Design review of a minibinder against Biomphalaria dermatopontin-like protein

The target is a dermatopontin-like protein from Biomphalaria, possibly a single domain of it.

Target sequence: MPTAHVNIFLLGLALVHGYVNEFDRPFSFKCGENKIISHLSSVHDNRFEDRVFDIFCRSVSFTRNCAQSDYVNDFRKPINFVCPSKKFLTGIESYHKNEFEDRRFRFTCCTASESPGGCNTTSYLNEYDSEMTFSLPQGQGIRGLRSSFNRYYHDRRWRLTLCKL

Starting binder sequence: NEAGMPPAARRAFRKSEIAKKLATIKVDLDEISDIDSEELKQMQARLAELRRQLEALLGSADDAAIAALQRQVQRLKDQVKQFILRHQ

Structure prediction before any mutation:
Amino acid sequence: MPTAHVNIFLLGLALVHGYVNEFDRPFSFKCGENKIISHLSSVHDNRFEDRVFDIFCRSVSFTRNCAQSDYVNDFRKPINFVCPSKKFLTGIESYHKNEFEDRRFRFTCCTASESPGGCNTTSYLNEYDSEMTFSLPQGQGIRGLRSSFNRYYHDRRWRLTLCKL
Amino acid sequence: NEAGMPPAARRAFRKSEIAKKLATIKVDLDEISDIDSEELKQMQARLAELRRQLEALLGSADDAAIAALQRQVQRLKDQVKQFILRHQ
């Protein structure tokens, strides 16, 4: 246990990037030109019944034809989103509402491959109330996000659909 | 952070946090209102009572009463969470 967490004890990661939002506050994150989202982490706080997110991007050969979805969920309802037209995730926007203790999400997707390939869906990236950490394998991109809200925890678990670039 | 606030602002902040928790409890209870349970009816009645107590304190500087209400609301929140766990 400690040796794996000592490797995760990468002070550089904690020093390189902060969270994109404060608890209960909205955020809007988009990668820059020719980048896709390549890292997602999130921490839940029981006092706020909300999460903060940390998001990184990775360079790719190109991005084009970017489009943002409508909000993909009502509060407390599941998310089952797939980027259209074989596009890849490059942006996330979200806001929180205290009475629901939940967030609505919308996503920006861009073309980032001429010949996108096979896909697989991850296991749940987190348990309720626990930290989420995800790093994108080389040669892949995120095309889909699935999430469910749990009334007992006032929190969400996440799964991703990853596809070859 | 309430720690640096003047006393009146701190009281208003605490009352606002109580109101937020009561609103969430109402949403949680409404979503399970089809469960036929005496405990659920008692929690709904308790929620209504705690909302009335908050309203009675809106102009008050009674820190002890505000703190007591905050604890009672937290106990109801915990009760609702346990009820949900038992009926999920």
């Amino acid at each position: 246990m400690p040796t794996a967490h000592v490797n995760i004890f990468l002070l550089g990661l904690a020093l390189v990037h902060g969270y994109v939002n404060e608890f209960d506050r909205p955020f809007s994150f988009k990668c820059g030109e020719n980048k896709i989202i390549s890292h997602l982490s999130s921490v839940h706080d029981n006092r706020f019944e909300d999460r903060v997110f940390d998001i990184f991007c990775r360079s790719v050969s190109f991005t084009r034809n970017c489009a943002q979805s409508d909000y993909v969920n009502d509060f407390r309802k599941p998310i089952n989103f797939v980027c259209p037209s074989k596009k890849f995730l490059t942006g996330i926007e979200s806001y929180h509402k205290n009475e629901f203790e939940d967030r609505r999400f919308r996503f920006t997707c861009c073309t980032a491959s001429e010949s996108p390939g096979g896909c697989n869906t991850t296991s749940y990236l987190n348990e309720y109330d626990s930290e989420m950490t995800f790093s994108l394998p080389q040669g892949q991109g995120i095309r889909g996000l699935r999430s469910s809200f749990n009334r007992y925890y006032h929190d969400r678990r996440w799964r991703l659909t990853l596809c070859k670039l | 952070n309430e720690a640096g606030m003047p006393p009146a602002a701190r009281r208003a902040f605490r009352k606002s946090e109580i109101a937020k928790k009561l609103a969430t409890i109402k949403v949680d209870l409404d979503e399970i209102s089809d469960i036929d349970s005496e405990e659920l009816k008692q929690m709904q009645a308790r929620l209504a009572e705690l909302r009335r107590q908050l309203e009675a304190l809106l102009g008050s500087a009674d820190d002890a009463a505000i703190a007591a209400l905050q604890r009672q609301v937290q106990r109801l929140k915990d009760q609702v969470k346990q009820f949900i766990l038992r009926h999920q």

All structures and outcomes here come from computed predictions rather than measurements.

Trial 1 makes D28N, I32E and L85V in the starting design. On binder helix 1, Asp28 forms a salt bridge with target Arg76 and a hydrogen bond with target His154, while Ile32 rests against target Arg151. On helix 3, Leu85 meets target Tyr152. Together the substitutions produce a predicted loss in binding, and the variant cannot be placed reliably. Removing the charge that pairs with Arg76 may contribute.

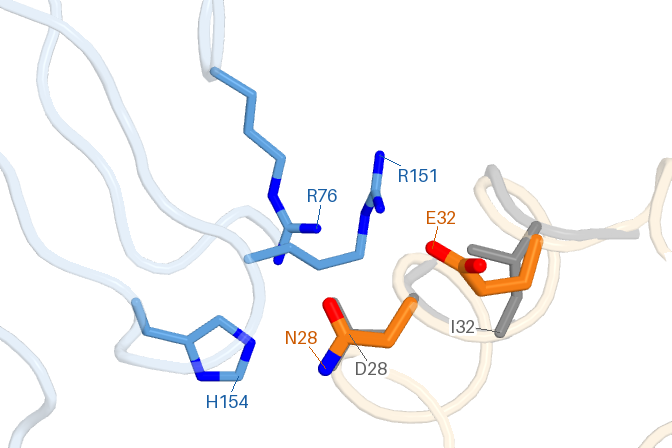
D28N and I32E are overlaid on the earlier pose near target Arg76, Arg151 and His154, with old side chains gray, new ones orange and target residues blue. In every panel, a dashed line is a polar contact in that particular model; only those that persist from model to model count as bonds in the text.

Trial 2 combines K20V, A23D, K81F and L85A. Binder Lys20 lies against target Asn98, Ala23 against target Glu99, and both Lys81 and Leu85 against target Tyr152. The modelled interface is plausibly less stable, with no dependable new contacts to inspect. An aspartate beside Glu99 could be repelled, though the other substitutions may matter as much.

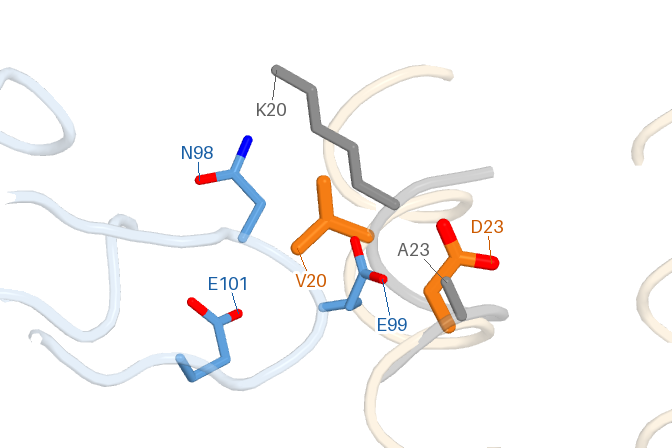
K20V and A23D are shown with target Asn98, Glu99 and Glu101.

Trial 3 makes F13L and S16Y on helix 1, where neither Phe13 nor Ser16 keeps a consistent contact. According to the prediction, this variant binds better than the starting design, and it becomes the current lead. Leu13 meets target Val6 and Leu10, while Tyr16 lies against target Thr3 and hydrogen-bonds to target Asp24 and Asn98. Binder Glu17 also gains a salt bridge with target Arg47, and Lys20 reaches target Phe48. The pair probably helps by engaging more of helix 1, but their shares cannot be separated.

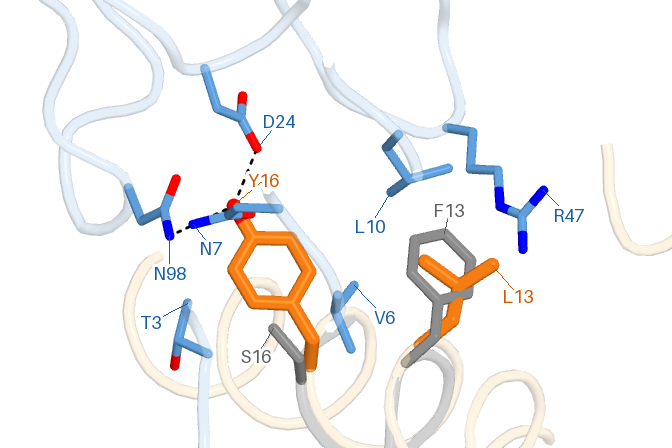
S16Y and F13L are shown near target Val6, Leu10, Asp24 and Asn98, with the old binder overlaid on the new pose.

Trial 4 makes E2A and E17T. Binder Glu2, in a loop, grazes target Arg47, the salt-bridge partner of binder Glu17. Introduced into the current lead, the pair produces essentially no net change in predicted binding and is not kept. Ala2 has no lasting contact, Thr17 only brushes Arg47, and binder Leu85 leaves target Tyr152. That salt bridge appears dispensable.

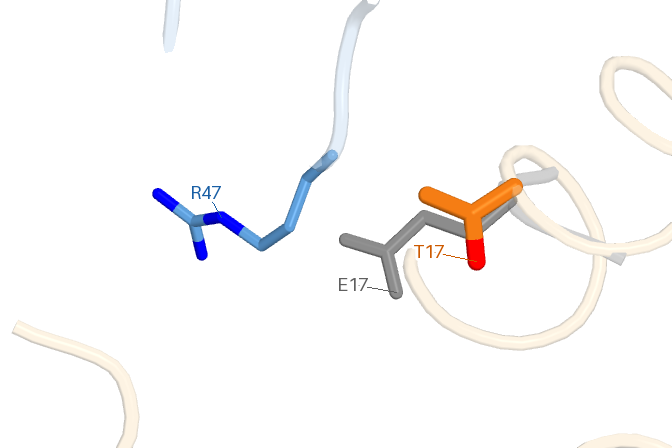
E17T is shown beside target Arg47.

Trial 5 makes E31K and L85Q. Glu31, on binder helix 1, forms salt bridges with target Arg76 and Arg151, and Leu85 sits against target Tyr152. The computed interface is plausibly far less stable, and no reliable arrangement emerges. A lysine facing these arginines is likely repelled, although the more polar residue at position 85 may add to the loss.

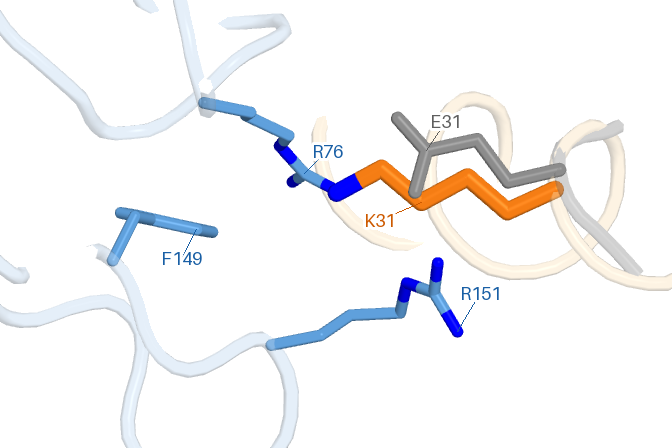
E31K is overlaid on the earlier pose near target Arg76, Phe149 and Arg151.

Trial 6 combines L13V, Y16M, E17R and K77M. Binder Leu13 touches target Val6 and Leu10, and Tyr16 hydrogen-bonds to target Asp24 and Asn98. Binder Glu17 pairs with target Arg47, and Lys77, on helix 3, with target Glu49. The variant is predicted to bind far worse than the current lead, and its placement is uncertain. Repulsion between the new Arg17 and target Arg47 is one possible cause.

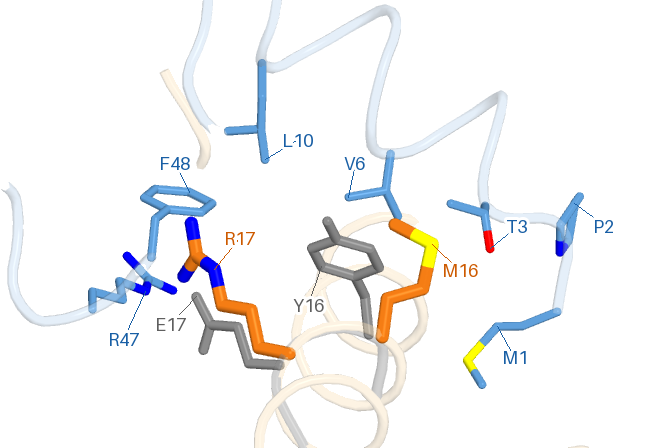
Y16M and E17R are overlaid on the earlier pose near target Thr3, Val6, Arg47 and Phe48.

Trial 7 makes N1G and E2Y in the binder's opening loop. Asn1 skims target Phe9 and Leu10, and Glu2 skims target Arg47. The substitutions leave predicted binding about where it was and are not carried forward. Gly1 and Tyr2 both just graze Arg47, suggesting that this end contributes little.

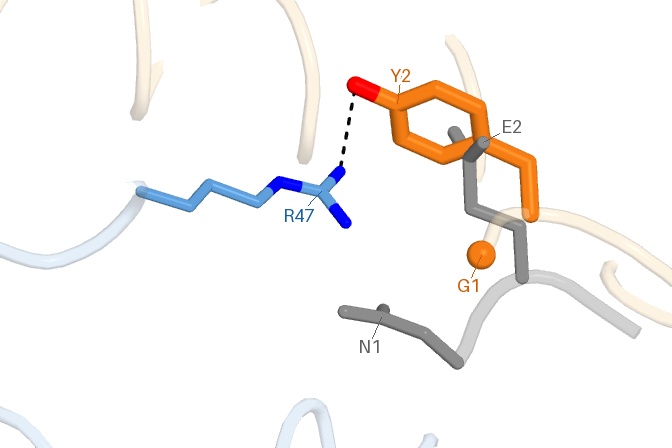
E2Y and N1G are shown near target Arg47, with the old binder overlaid on the new pose.

Trial 8 makes A9D, K15R and Y16V on helix 1. Ala9 and Lys15 lightly touch target Val6 and Met1 respectively, and Tyr16 contacts target Thr3, Asp24 and Asn98. The predicted interface is plausibly much less stable, with no trustworthy geometry. Valine suits helices poorly, and aspartate brings charge near the target's nonpolar Val6, so either could contribute.

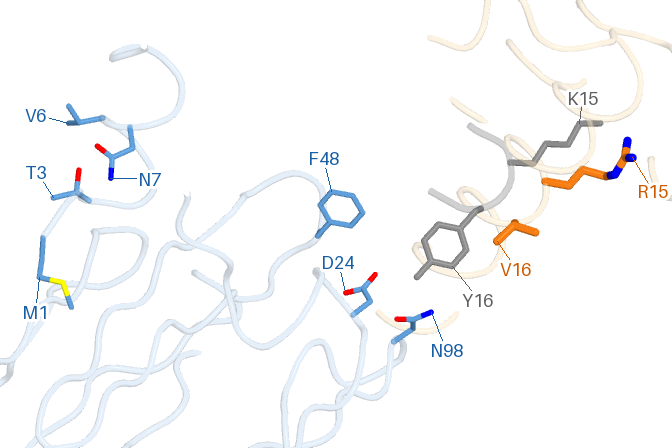
Y16V and K15R are shown with target Met1, Thr3, Asp24 and Asn98.

Trial 9 combines Y16K, E31L, I32S and K77H. Binder Tyr16 hydrogen-bonds to target Asp24 and Asn98, Glu31 bridges target Arg76 and Arg151, Ile32 grazes the latter, and Lys77 pairs with target Glu49. By the prediction, the variant binds far worse than the current lead and has no clear position on the target. Several polar contacts are disturbed at once, so the cause remains unresolved.

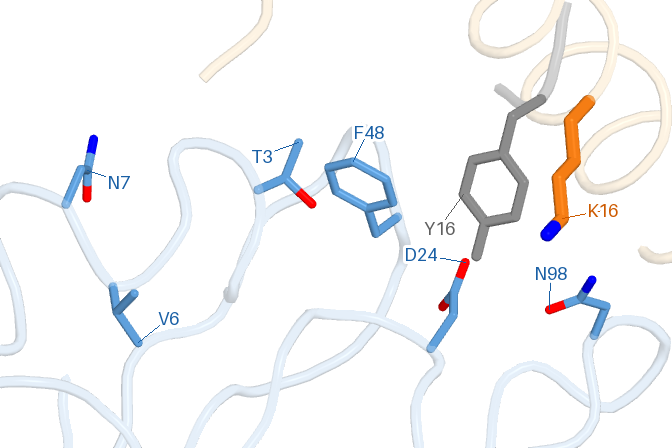
Y16K is shown with target Thr3, Asp24, Phe48 and Asn98.

Trial 10 makes A23K and K81N. Binder Ala23 sits against target Glu99, and Lys81 against target Tyr152. In the current lead, they produce a large loss in predicted binding, leaving no reliable model of the complex. Lysine may be too bulky at position 23 despite the nearby acid, or asparagine too short to lie along the tyrosine ring.

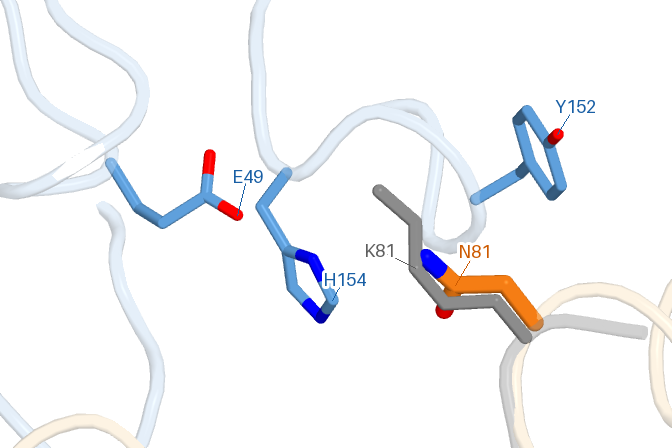
K81N is shown with target Glu49, Tyr152 and His154.

Trial 11 combines K20L, K77L, Q82S and I84V. Binder Lys20 forms salt bridges with target Asp24 and Glu101 and hydrogen bonds with target Asn98 and the Phe48 backbone. On helix 3, Lys77 pairs with target Glu49, Gln82 brushes target Tyr152, and Ile84 leans on target Arg151. The modelled interface is plausibly far less stable, and its contacts cannot be assigned. K20L is the likeliest cause, since leucine offers that acidic site neither charge nor side-chain hydrogen bonds, but it is not tested alone.

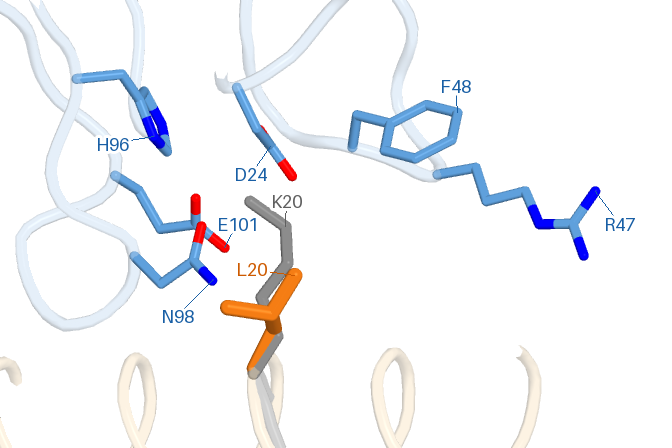
K20L is overlaid on the earlier pose among target Asp24, Phe48, Asn98 and Glu101.

Trial 12 makes K20Y, T24V and E31D. Binder Lys20 bridges target Asp24 and Glu101, binder Thr24 hydrogen-bonds to target Glu101 and the Asn98 backbone, and binder Glu31 pairs with target Arg76 and Arg151. This variant is expected to bind far worse than the current lead, and it finds no convincing fit. Losing both the amine and the hydroxyl that engage Glu101 could explain this, as could the shorter reach of Asp31.

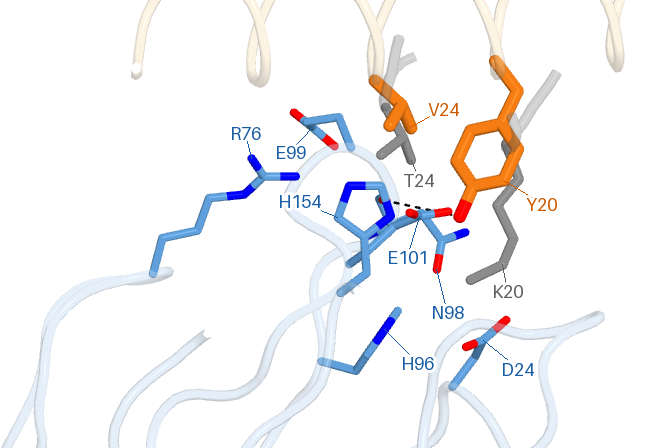
K20Y and T24V are shown with target Asp24, Asn98, Glu101 and His154.

Trial 13 combines G4N, R14H, Y16K and I32S. Binder Gly4 and Arg14 have no regular partners, Tyr16 contacts target Thr3, Asp24 and Asn98, and Ile32 grazes target Arg151. The set produces little net change in predicted binding and is not adopted. Asn4, His14 and Lys16 hold no steady contacts, and binder Lys20 loses some packing and its hydrogen bond to target Asn98. However, binder Ser32 and the Asp28 backbone now hydrogen-bond to target Arg151, which may compensate. Tyr16 thus appears replaceable here, pointing to E31L or K77H as the likelier trouble in trial 9.

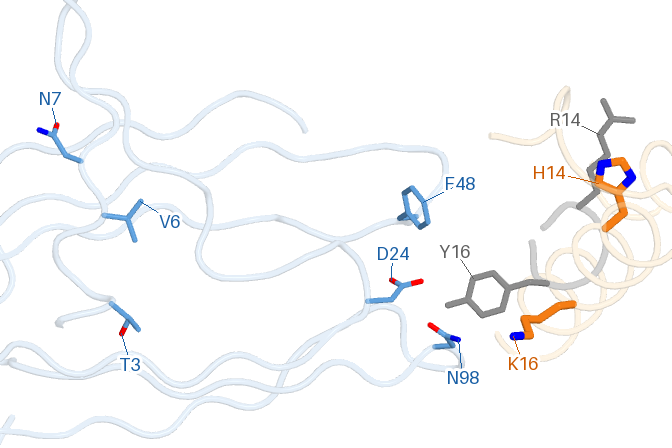
Y16K and R14H are shown with target Thr3, Asp24, Phe48 and Asn98.

Trial 14 makes M5Q and E31R. Met5, in the binder's opening loop, rests on target Phe9, and Glu31 pairs with target Arg76 and Arg151. The computed interface is plausibly far less stable, with no well-defined bound position. As with E31K, positive charge beside the arginines is a likely cause, though M5Q may contribute.

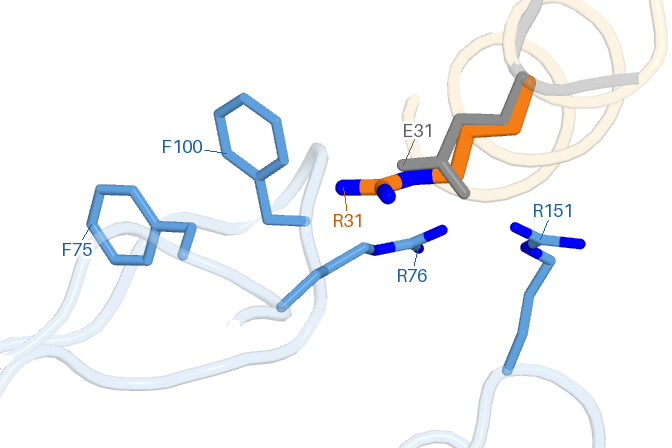
E31R is overlaid on the earlier pose near target Arg76, Phe100 and Arg151.

Trial 15 makes E17L, V80T and I84V. Binder Glu17 pairs with target Arg47, Val80 has no consistent partner, and Ile84 lies against target Arg151. According to the prediction, the variant binds better than the current lead, which it replaces. Leu17 nestles against target Arg47 and Phe48, and binder Tyr16 gains contact with target Val6. Thr80 stays unengaged and Val84 only brushes Arg151, so nonpolar packing by Leu17 is the most plausible explanation, though it is not isolated.

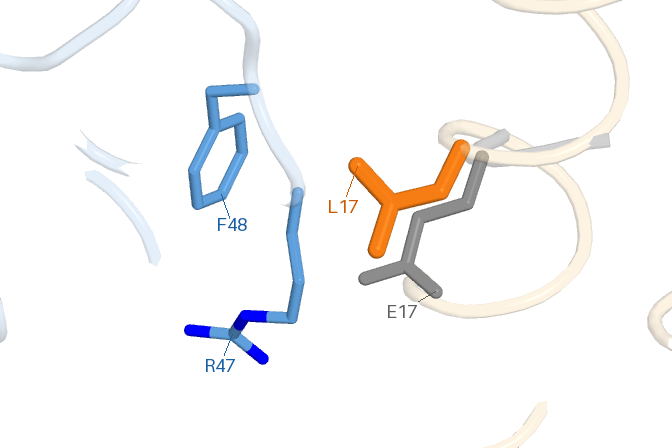
E17L is shown with target Arg47 and Phe48.

Trial 16 combines N1D, T24S, E31Y and I32Y. Binder Asn1 grazes target Leu13, and Thr24 contacts target Asn98, Glu101 and His154. Binder Glu31 bridges target Arg76 and Arg151, and Ile32 skims the latter. Introduced into the current lead, the set produces a gain in predicted binding and is kept. Ser24 hydrogen-bonds to target Glu101 and His154, Tyr31 lies against target Arg151, and Asp1 and Tyr32 make no lasting contact. Binder Met5 leaves target Phe9, and Lys77 loses its salt bridge with target Glu49. An aromatic ring against arginine may stand in for the Glu31 salt bridges, and serine may place its hydroxyl better, but neither can be credited alone.

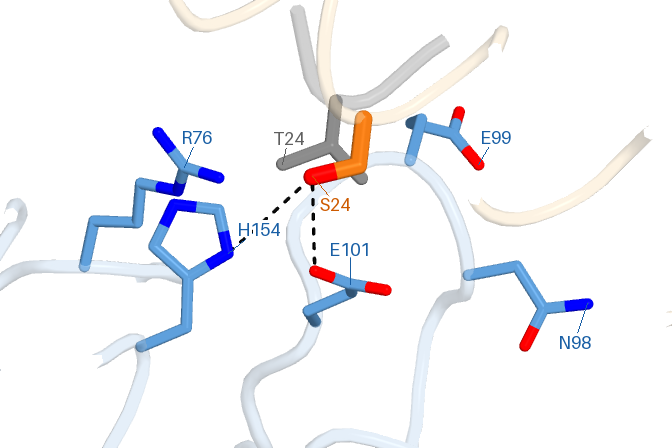
T24S is shown with target Asn98, Glu101 and His154.

The trial 16 variant is the best design overall and is predicted to bind far better than the start. It carries N1D, F13L, S16Y, E17L, T24S, E31Y, I32Y, V80T and I84V.

Final binder sequence: DEAGMPPAARRALRKYLIAKKLASIKVDLDYYSDIDSEELKQMQARLAELRRQLEALLGSADDAAIAALQRQVQRLKDQTKQFVLRHQ

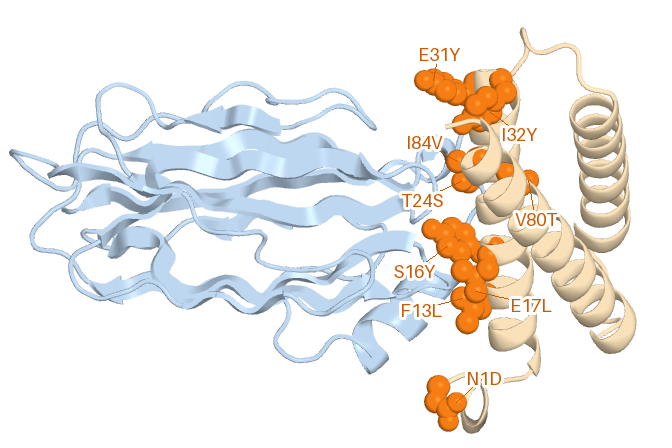
The whole final complex is shown with the target pale blue, the binder pale orange and the side chains that differ from the start as orange spheres.

The predictions favor an interface carried by binder helix 1, although every preference is inferred from grouped substitutions. At its polar center, they favor Lys20 between target Asp24 and Glu101, a small hydroxyl side chain at position 24 for target Glu101 and His154, and Asp28 facing target Arg76. Alongside, small nonpolar Ala23 and Val27 cover target Glu99 and Phe100. At one end, binder Leu13, Tyr16 and Leu17 gather around target Phe48 in the final model. At the other, target Arg151 accepts glutamate at position 31 or, in the best design, tyrosine. Helix 3 adds Lys77 at target His154, Val84 at target Arg151, and the aliphatic chains of Lys81 and Leu85 at target Tyr152.

The predictions disfavor variants that replace Lys20, put positive charge at positions 17 or 31 near the target's arginines, or place leucine or aspartate at position 31. They also disfavor those with a charged residue at position 23, or with substitutions at positions 81 and 85. The binder's first two residues appear to matter little.